# Mutations in a minibinder against lumazine synthase

A helical phenylalanine, set among histidines, marks the site studied here on bacterial 6,7-dimethyl-8-ribityllumazine synthase, an enzyme of riboflavin biosynthesis. The binder is a 72-residue miniprotein.

Target sequence: MQPTAIDSKSKNHHGERVAFIQACWHKDIVDQSRKGFVAEMIAQGYQESEIDFFEVGGAFELPLHAKLLAKTGRYAGIVAAALVVDGGIYRHEFVAQSVVSGLMQVQLETEVPVFSVSLTPHHFHAGEELHHKFFFEHFVHKGQEAAKTCADTLHKMRVLRRSEHRAVAV

Starting binder sequence: PSLEERAERFANPRGRELAREAVARYRNDPDLTQEELEEMLMDIFRAIGSDEDFMILLDLSDALLEELRRRQ

Structure prediction before any mutation:
């Protein structure tokens, strides 16, 4: 089954753009989430040209980058993707907690929804080949989930904002 | 936690069943190879979908592979 191009594009997302920001650590794994995200957004009726891609040095940079993109007014939603593991200067739990809190703050301050694609495993290096395969395939799924959540949230926000305008007009 | 306790932690029922089978296979087959165990772990991976079960799988796989290596 395929929706008509007119109905899908004009009713569901109406020219909305999305930003996808990814951290560069473990790029081969995080890139799988980008692939899964793009494929699912296309299945939801978006065009790949409606998604802008950004790369940052690490997960700690995601909240500020998301805030600046949100403040441009160009994006209806922002995706922030990373794999956060031990081995850096900071403990990975601290980085993950700080990033999640920062992304939540960004979306509440800007009213632009932010979708996280991240994981903070304790056991990243054990059984390296098998675990790499698990992460490589799991991140495709995480990207797909993020796209489903993104498309659904943007639709629900369009409906909510339309209802608010009707209520205020009375 | 025991291997059996780790297998019970899966929220996905099919994943939990397969995890029980992998632990039982390890307990009952002294000739189980690492390749065969990894195949069973991949089957669990294919059955689950949540981040929570994924983390449980990582923990189980480390524990099982460590135990397999020790008995060799």
């Amino acid at each position: 089954m395929q929706p008509t191009a007119i109905d899908s594009k004009s009713k569901n997302h109406h020219g909305e753009r999305v930003a996808f920001i990814q951290a560069c650590w473990h790029k081969d794994i995080v890139d799988q989430s980008r692939k899964g995200f793009v494929a699912e957004m296309i299945a939801q009726g978006y065009q790949e040209s409606e998604i802008d891609f950004f790369e940052v040095g690490g997960a700690f940079e995601l909240p500020l980058h998301a805030k600046l993109l949100a403040k441009t007014g160009r994006y209806a939603g922002i995706v922030a993707a990373a794999l956060v593991v031990d081995g850096g200067i900071y403990r990975h739990e601290f980085v993950a907690q700080s990033v999640v809190s920062g992304l939540m703050q960004v979306q509440l301050e800007t009213e632009v929804p932010v979708f996280s694609v991240s994981l903070t495993p304790h056991h990243f290096h054990a059984g390296e080949e098998l675990h790499h395969k698990f992460f490589f395939e799991h991140f495709v799924h995480k990207g797909q989930e993020a796209a489903k959540t993104c498309a659904d949230t943007l639709h629900k926000m369009r409906v909510l904002r339309r209802s608010e305008h009707r209520a205020v007009a009375v | 936690p025991s291997l059996e306790e780790r297998a019970e932690r899966f929220a996905n029922p099919r994943g939990r069943e397969l995890a029980r089978e992998a632990v039982a296979r390890y307990r009952n087959d002294p000739d189980l190879t690492q390749e065969e165990l990894e195949e069973m772990l991949m089957d669990i991976f294919r059955a689950i979908g949540s981040d929570e079960d994924f983390m449980i799988l990582l923990d189980l796989s480390d524990a099982l592979l460590e135990e397999l290596r020790r008995r060799q």

That phenylalanine is the target's Phe134, which faces helices 3 and 4 of the binder. Residues numbered above 100 belong to the target, and all others to the binder. Each mutant is compared with the parent sequence, meaning the best design so far. All structures and changes in binding are computational predictions, not measurements.

## p.Phe45Tyr and p.Phe54Tyr

Phe45 in helix 3 rests against target Phe134, Glu137 and His138, while Phe54 in helix 4 meets Leu119, Phe134, Phe135 and His138. With both changed to tyrosine, the predicted effect is strongly detrimental. The mutant cannot be placed reliably on the target. One or both added hydroxyls may be hard to bury.

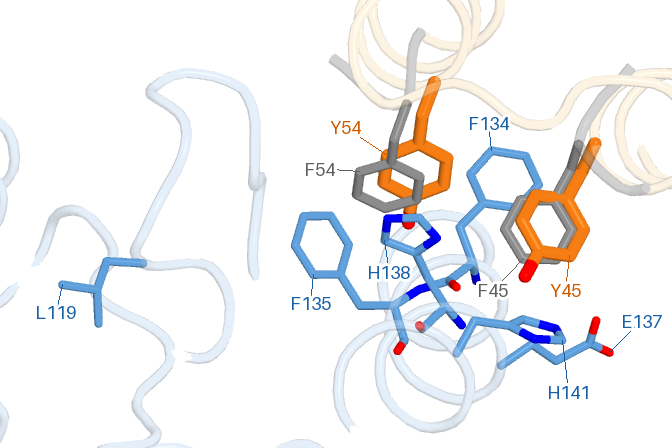
Close-up of p.Phe45Tyr and p.Phe54Tyr near target Phe134, Phe135 and His138, with old side chains gray, new ones orange and target residues blue. Here and below, any dashes link polar atoms that lie close in one sampled model; the text counts only contacts that most of the models share.

## p.Gly49Ile and p.Ser61Gly

Loop residue Gly49 grazes target His138 and His141, and Ser61 in helix 4 hydrogen-bonds to His131. Introducing isoleucine and glycine, respectively, decreases predicted affinity. Neither new residue keeps a stable contact. The lost hydrogen bond could explain this, as could a stiffer loop or a looser helix.

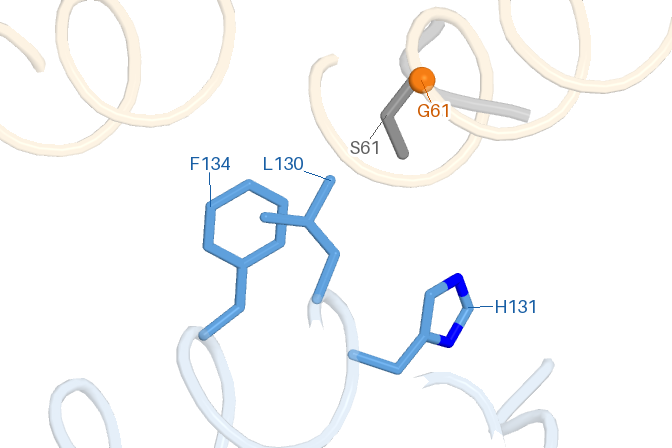
Close-up of p.Ser61Gly with target Leu130, His131 and Phe134.

## p.Gln34Arg and p.Met42Val

In helix 3, Gln34 has no lasting target contact, whereas Met42 lies against target Leu130, Lys133 and Phe134. The mutant is predicted to bind better and becomes the parent sequence. Arg34 forms a salt bridge with target Glu128, and Val42 retains only Phe134. The new charge pair plausibly outweighs the reduced packing, although neither mutation is tested alone.

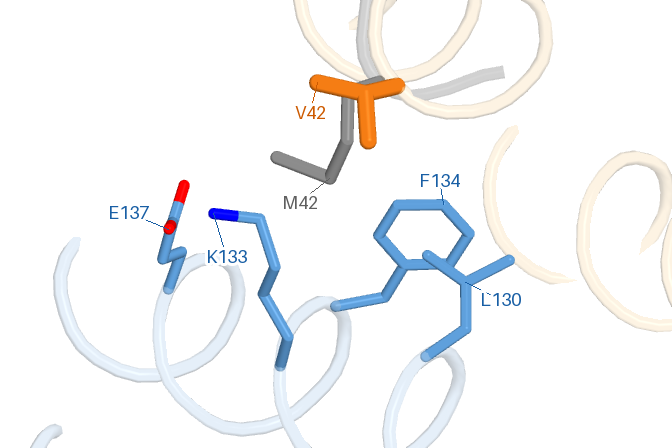
Close-up of p.Met42Val with target Leu130, Lys133, Phe134 and Glu137.

## p.Phe45Leu

Leucine replaces the helix 3 ring that contacts target Phe134, Glu137 and His138. The computed verdict is beneficial, and the mutation is carried forward. Leu45 keeps Phe134 and Glu137 but releases His138. Nearby, Val42 shifts from target Phe134 to Lys133, Ser61 reaches Phe134, and Leu41 leaves Leu130. Asp62 replaces Glu38 as the acid close to target Glu128. A smaller hydrophobic side chain may let the helices settle more comfortably.

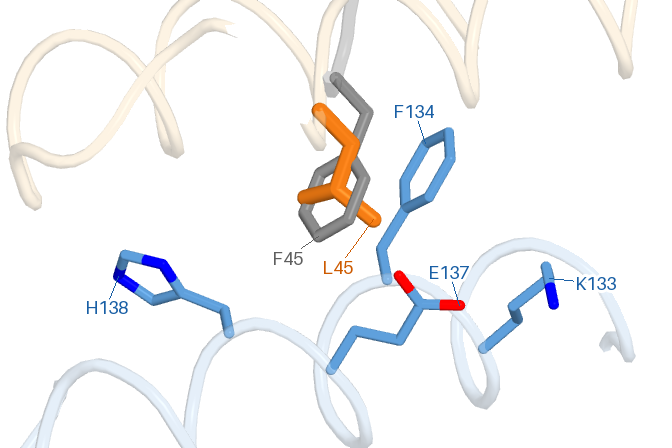
Close-up of p.Phe45Leu with target Lys133, Phe134, Glu137 and His138.

## p.Val42Trp and p.Asp62Gln

Val42 now touches only target Lys133. Asp62 in helix 4 hydrogen-bonds to target His123, His125 and His131 but sits near the like-charged Glu128. Introducing tryptophan and glutamine increases predicted affinity, and both enter the parent sequence.

Trp42 spans target Leu130, Lys133, Phe134 and Glu137, while Gln62 only brushes His131. Ser61 and the Leu58 backbone gain hydrogen bonds to His131. Ser61 leaves Phe134, and Arg46 loses both a salt bridge to target Glu137 and an unfavorable approach to Lys133. Broader packing and relief of repulsion may each contribute.

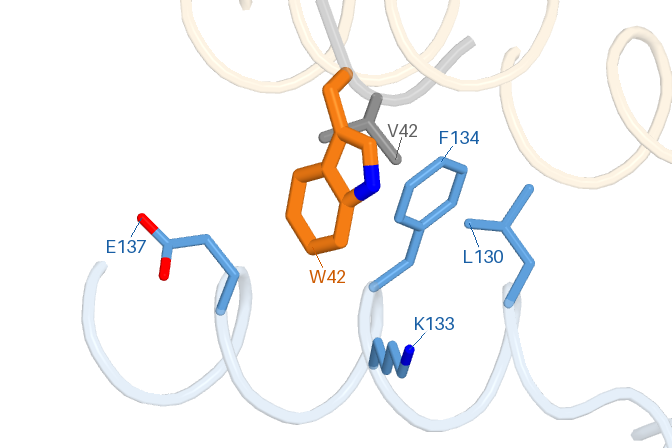
Close-up of p.Val42Trp with target Leu130, Lys133, Phe134 and Glu137.

## p.Phe54Val and p.Leu58Lys

Phe54 sits among target Leu119, Phe134, Phe135 and His138; one turn along helix 4, Leu58 lies against His131 and Phe135. This mutant is expected to bind far more weakly, and the parent sequence stays. Val54 loses Leu119 and Phe134. Lys58 keeps the packing partners of leucine and bonds to the target's His122 backbone, but no longer to His131. Reduced hydrophobic cover and a charge beside Phe135 are likely costs.

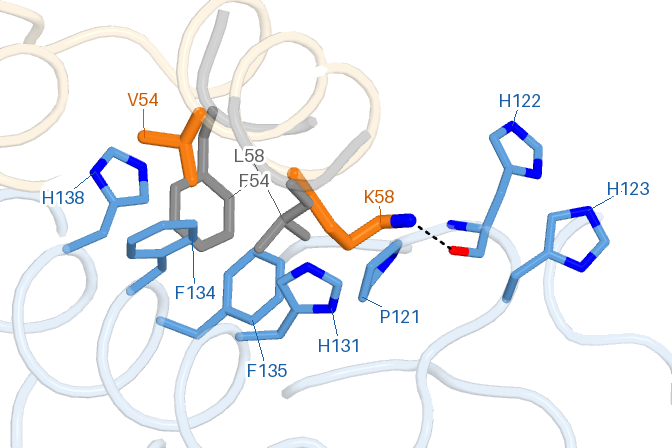
Close-up of p.Phe54Val and p.Leu58Lys with target His122, His131, Phe134, Phe135 and His138.

## p.Gly49Tyr and p.Leu58Gln

In the parent sequence, the backbones of Gly49 and Leu58 hydrogen-bond to target His141 and His131, respectively, and the leucine side chain meets His131 and Phe135. The pair of mutations is modelled as strongly detrimental. Tyr49 keeps its bond and adds packing against His141. Gln58 loses its bond and exchanges Phe135 for Phe134. A polar amide may suit this aromatic surface poorly, though the loop mutation could share the blame.

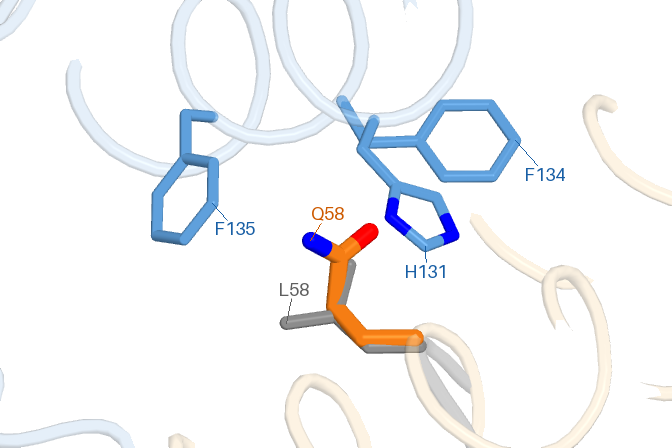
Close-up of p.Leu58Gln with target His131, Phe134 and Phe135.

## p.Asp51Ser and p.Met55Lys

Asp51 in helix 4 touches target Leu119, hydrogen-bonds to His138 and forms a salt bridge with Lys142. Met55 covers target Leu119 and Pro121. Introducing serine and lysine sharply lowers predicted affinity. Ser51 keeps only a hydrogen bond to Lys142, while Lys55 reaches His122 and the Pro121 backbone. Both positions, and Phe54 too, lose Leu119, suggesting that hydrophobic packing is sacrificed along with the charge pair.

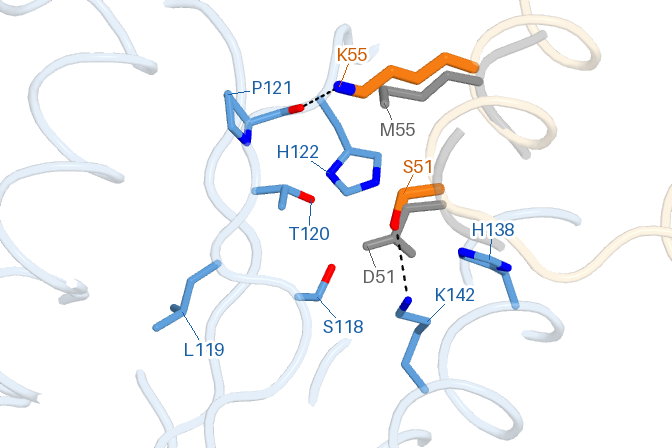
Close-up of p.Asp51Ser and p.Met55Lys with target Leu119, Pro121, His122, His138 and Lys142.

## p.Asp51Leu and p.Leu58Gln

Leucine replaces the aspartate that pairs with target His138 and Lys142, and glutamine replaces the leucine against His131 and Phe135. Predicted binding is much weaker. No dependable arrangement of the complex emerges. The mutations put a nonpolar group by a charged partner and a polar group by a nonpolar one, and either mismatch may be responsible.

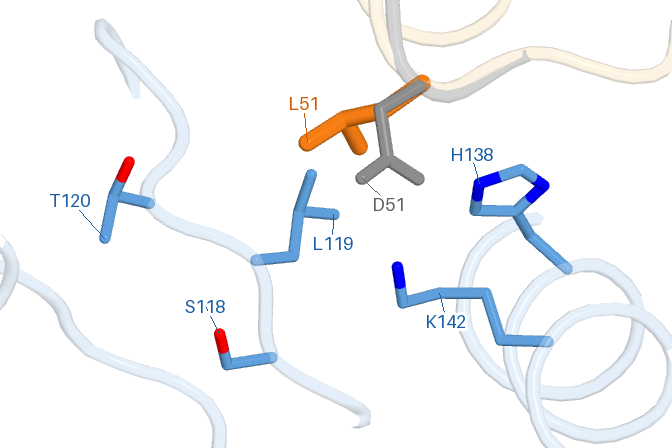
Close-up of p.Asp51Leu, laid onto the parent's pose, with target Leu119, His138 and Lys142.

## p.Asp51Trp

Here Asp51, which contacts target Leu119, His138 and Lys142, is changed alone. The computed effect is severely detrimental. Trp51 lies against target His122, His138, Phe139 and Lys142, but the hydrogen bond and salt bridge are gone. Phe54 also loses Leu119, and Met55 loses Pro121. Added surface apparently cannot replace a well-placed carboxylate, and the bulk may displace neighboring residues.

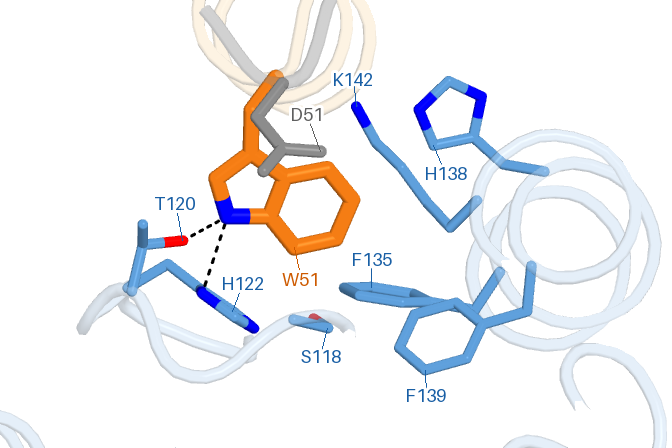
Close-up of p.Asp51Trp with target His122, His138, Phe139 and Lys142.

## p.Gln62Met

Gln62 makes only glancing contact with target His131. Introducing methionine leaves predicted affinity essentially unchanged, so glutamine is retained. Met62 settles against target Glu128 and His131. Extra nonpolar contact with these polar neighbors seems to be worth little.

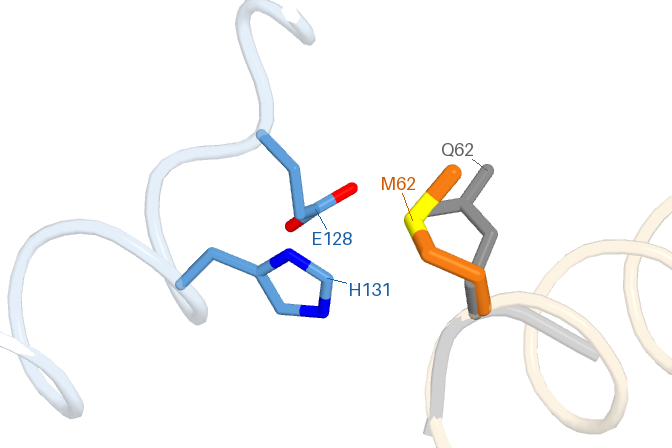
Close-up of p.Gln62Met with target Glu128 and His131.

## p.Gly49Tyr and p.Asp51Ile

Gly49 bonds through its backbone to target His141, and nearby Asp51 engages His138 and Lys142. With tyrosine and isoleucine in their places, the binder is expected to bind far worse. Its position on the target is uncertain. Loss of the carboxylate is a plausible cause, as with p.Asp51Trp, although the loop mutation may add to it.

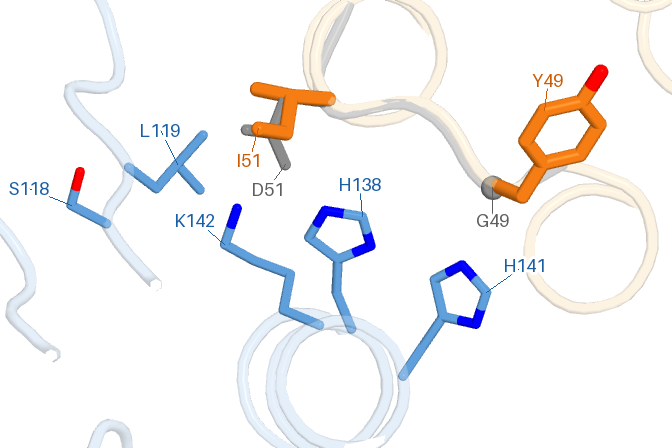
Close-up of p.Gly49Tyr and p.Asp51Ile, laid onto the parent's pose, with target His138, His141 and Lys142.

## p.Glu38Ala and p.Phe54Ser

Glu38 in helix 3 leans on target Leu130, and Phe54 contacts Leu119, Phe134, Phe135 and His138. Shortening both is predicted to be highly detrimental. The mutant yields no trustworthy complex. Serine would leave the space among the target's rings largely empty, but the share due to Ala38 is unknown.

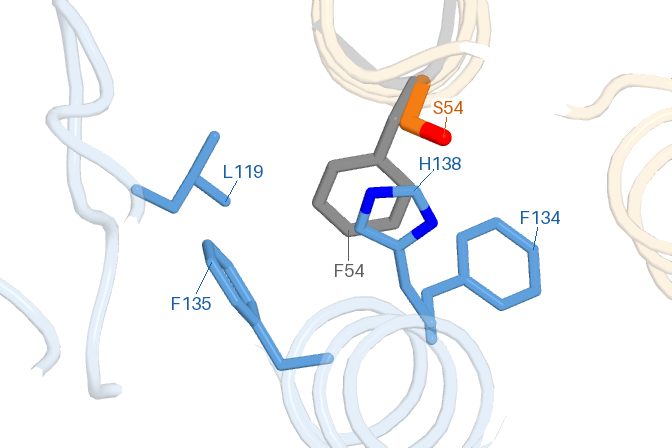
Close-up of p.Phe54Ser, laid onto the parent's pose, with target Leu119, Phe134, Phe135 and His138.

## p.Asp51Thr and p.Phe54His

Asp51 and Phe54 both contact target Leu119 and His138, with the former also reaching Lys142 and the latter Phe134 and Phe135. Introducing threonine and histidine greatly decreases computed affinity. Again, no reliable binding arrangement is found. Threonine lacks the negative charge, and histidine offers a smaller, more polar ring, so both interactions probably suffer.

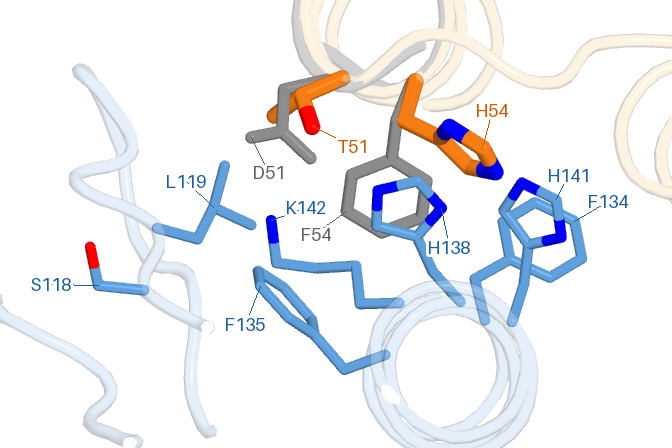
Close-up of p.Asp51Thr and p.Phe54His, laid onto the parent's pose, with target Leu119, Phe134, Phe135, His138 and Lys142.

## p.Leu58Ala and p.Gln62Phe

Leu58 covers target His131 and Phe135, while Gln62 skims His131. This mutant is predicted to bind much less well. Ala58 keeps the backbone bond and Phe135 but loses packing against His131. Phe62 meets target His125 and Glu128, Leu41 gains Leu130, and Leu65 gains Glu128 and Leu130. These outlying contacts may fail to make up for the shortened side chain at 58.

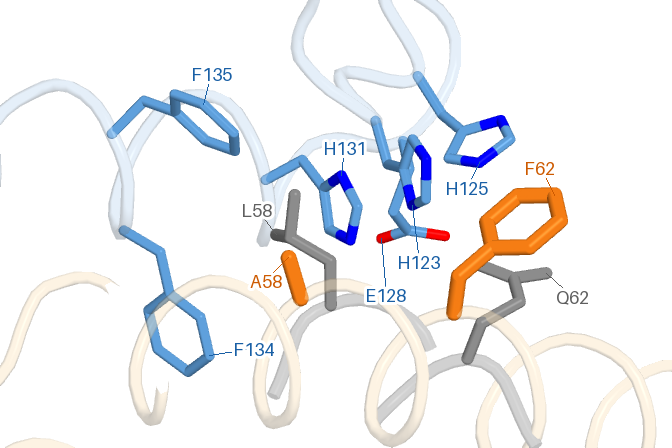
Close-up of p.Leu58Ala and p.Gln62Phe with target His125, Glu128, His131 and Phe135.

## p.Glu38Ser and p.Ser61Arg

Glu38 rests on target Leu130, and Ser61 hydrogen-bonds to His131. The modelled verdict on replacing them is strongly detrimental. Ser38 scarcely reaches Leu130. Arg61 lies along Leu130, His131 and Phe134 and pairs with target Glu128, but Arg34 loses its own salt bridge there. Neither position 61 nor Leu58 now bonds to His131. The arginine appears to trade one charge pair for another at the cost of hydrogen bonds.

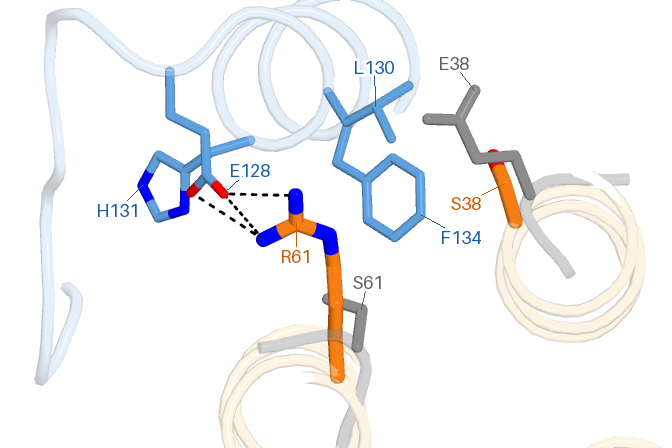
Close-up of p.Glu38Ser and p.Ser61Arg with target Glu128, Leu130, His131 and Phe134.

## p.Leu57Arg and p.Leu58Phe

These adjacent helix 4 leucines contact the target's rings, Leu57 at Phe134 and Leu58 at His131 and Phe135. Introducing arginine and phenylalanine causes a large fall in predicted affinity. The complex cannot be modelled with confidence. A charge against Phe134, crowding at position 58, or both could account for this.

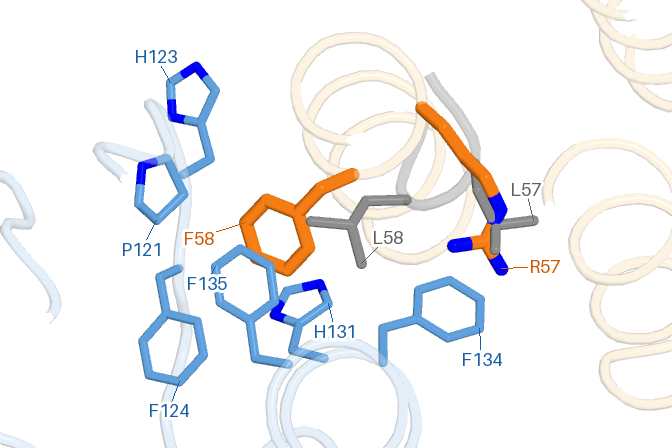
Close-up of p.Leu57Arg and p.Leu58Phe, laid onto the parent's pose, with target His131, Phe134 and Phe135.

## p.Glu38Met and p.Trp42Phe

Glu38 touches target Leu130, and Trp42 extends over Leu130, Lys133, Phe134 and Glu137. The mutant is expected to bind worse, and the parent sequence stands. Both new residues keep the same partners, and Arg46 regains its salt bridge with target Glu137. The contacts do not explain the decline.

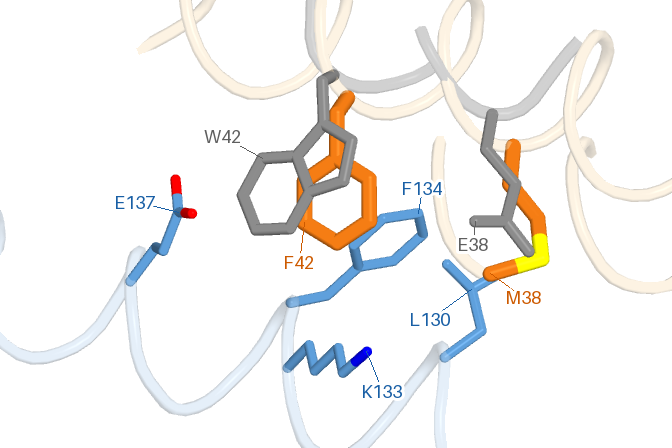
Close-up of p.Glu38Met and p.Trp42Phe with target Leu130, Lys133, Phe134 and Glu137.

## Final design and preferences of the site

The best design carries p.Gln34Arg, p.Met42Trp, p.Phe45Leu and p.Asp62Gln relative to the start. It is predicted to bind far better, with a confidently modelled interface.

Final binder sequence: PSLEERAERFANPRGRELAREAVARYRNDPDLTREELEEMLWDILRAIGSDEDFMILLDLSQALLEELRRRQ

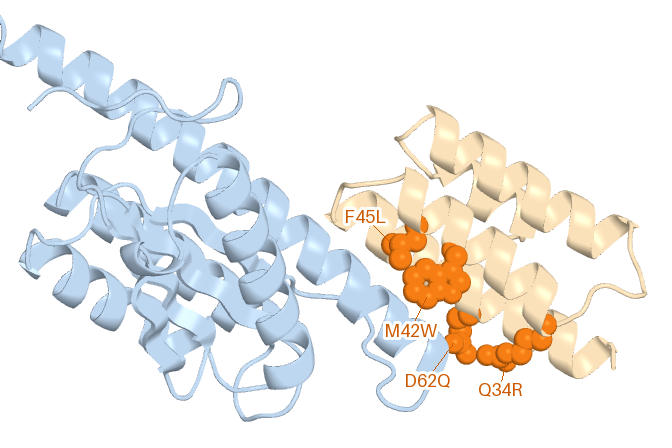
The whole final complex, with the target pale blue, the binder pale orange and side chains that differ from the start as orange spheres.

The predictions favor hydrophobic cover around target Phe134 and Phe135, supplied by Leu41, Trp42, Leu45, Phe54, Leu57 and Leu58, with Met55 extending it to target Leu119 and Pro121. Fit seems to matter more than size, since leucine outperforms phenylalanine at 45 while the best design has tryptophan at 42.

Around this core, they favor aspartate at 51 for target His138 and Lys142, a small hydrogen-bonding residue at 61 for His131, and arginine at 34 for Glu128. Position 62 accepts uncharged glutamine or methionine about equally. Gly49 and Glu38 are best retained on present evidence.

The predictions argue against removing the Asp51 carboxylate, changing the size of Phe54 or Leu58, or placing polar or charged groups at 54, 55, 57 and 58. Of these warnings, only that for Asp51 is supported by a single mutation; the others are inferred from pairs. New contacts at the rim are not predicted to compensate for disturbing these positions.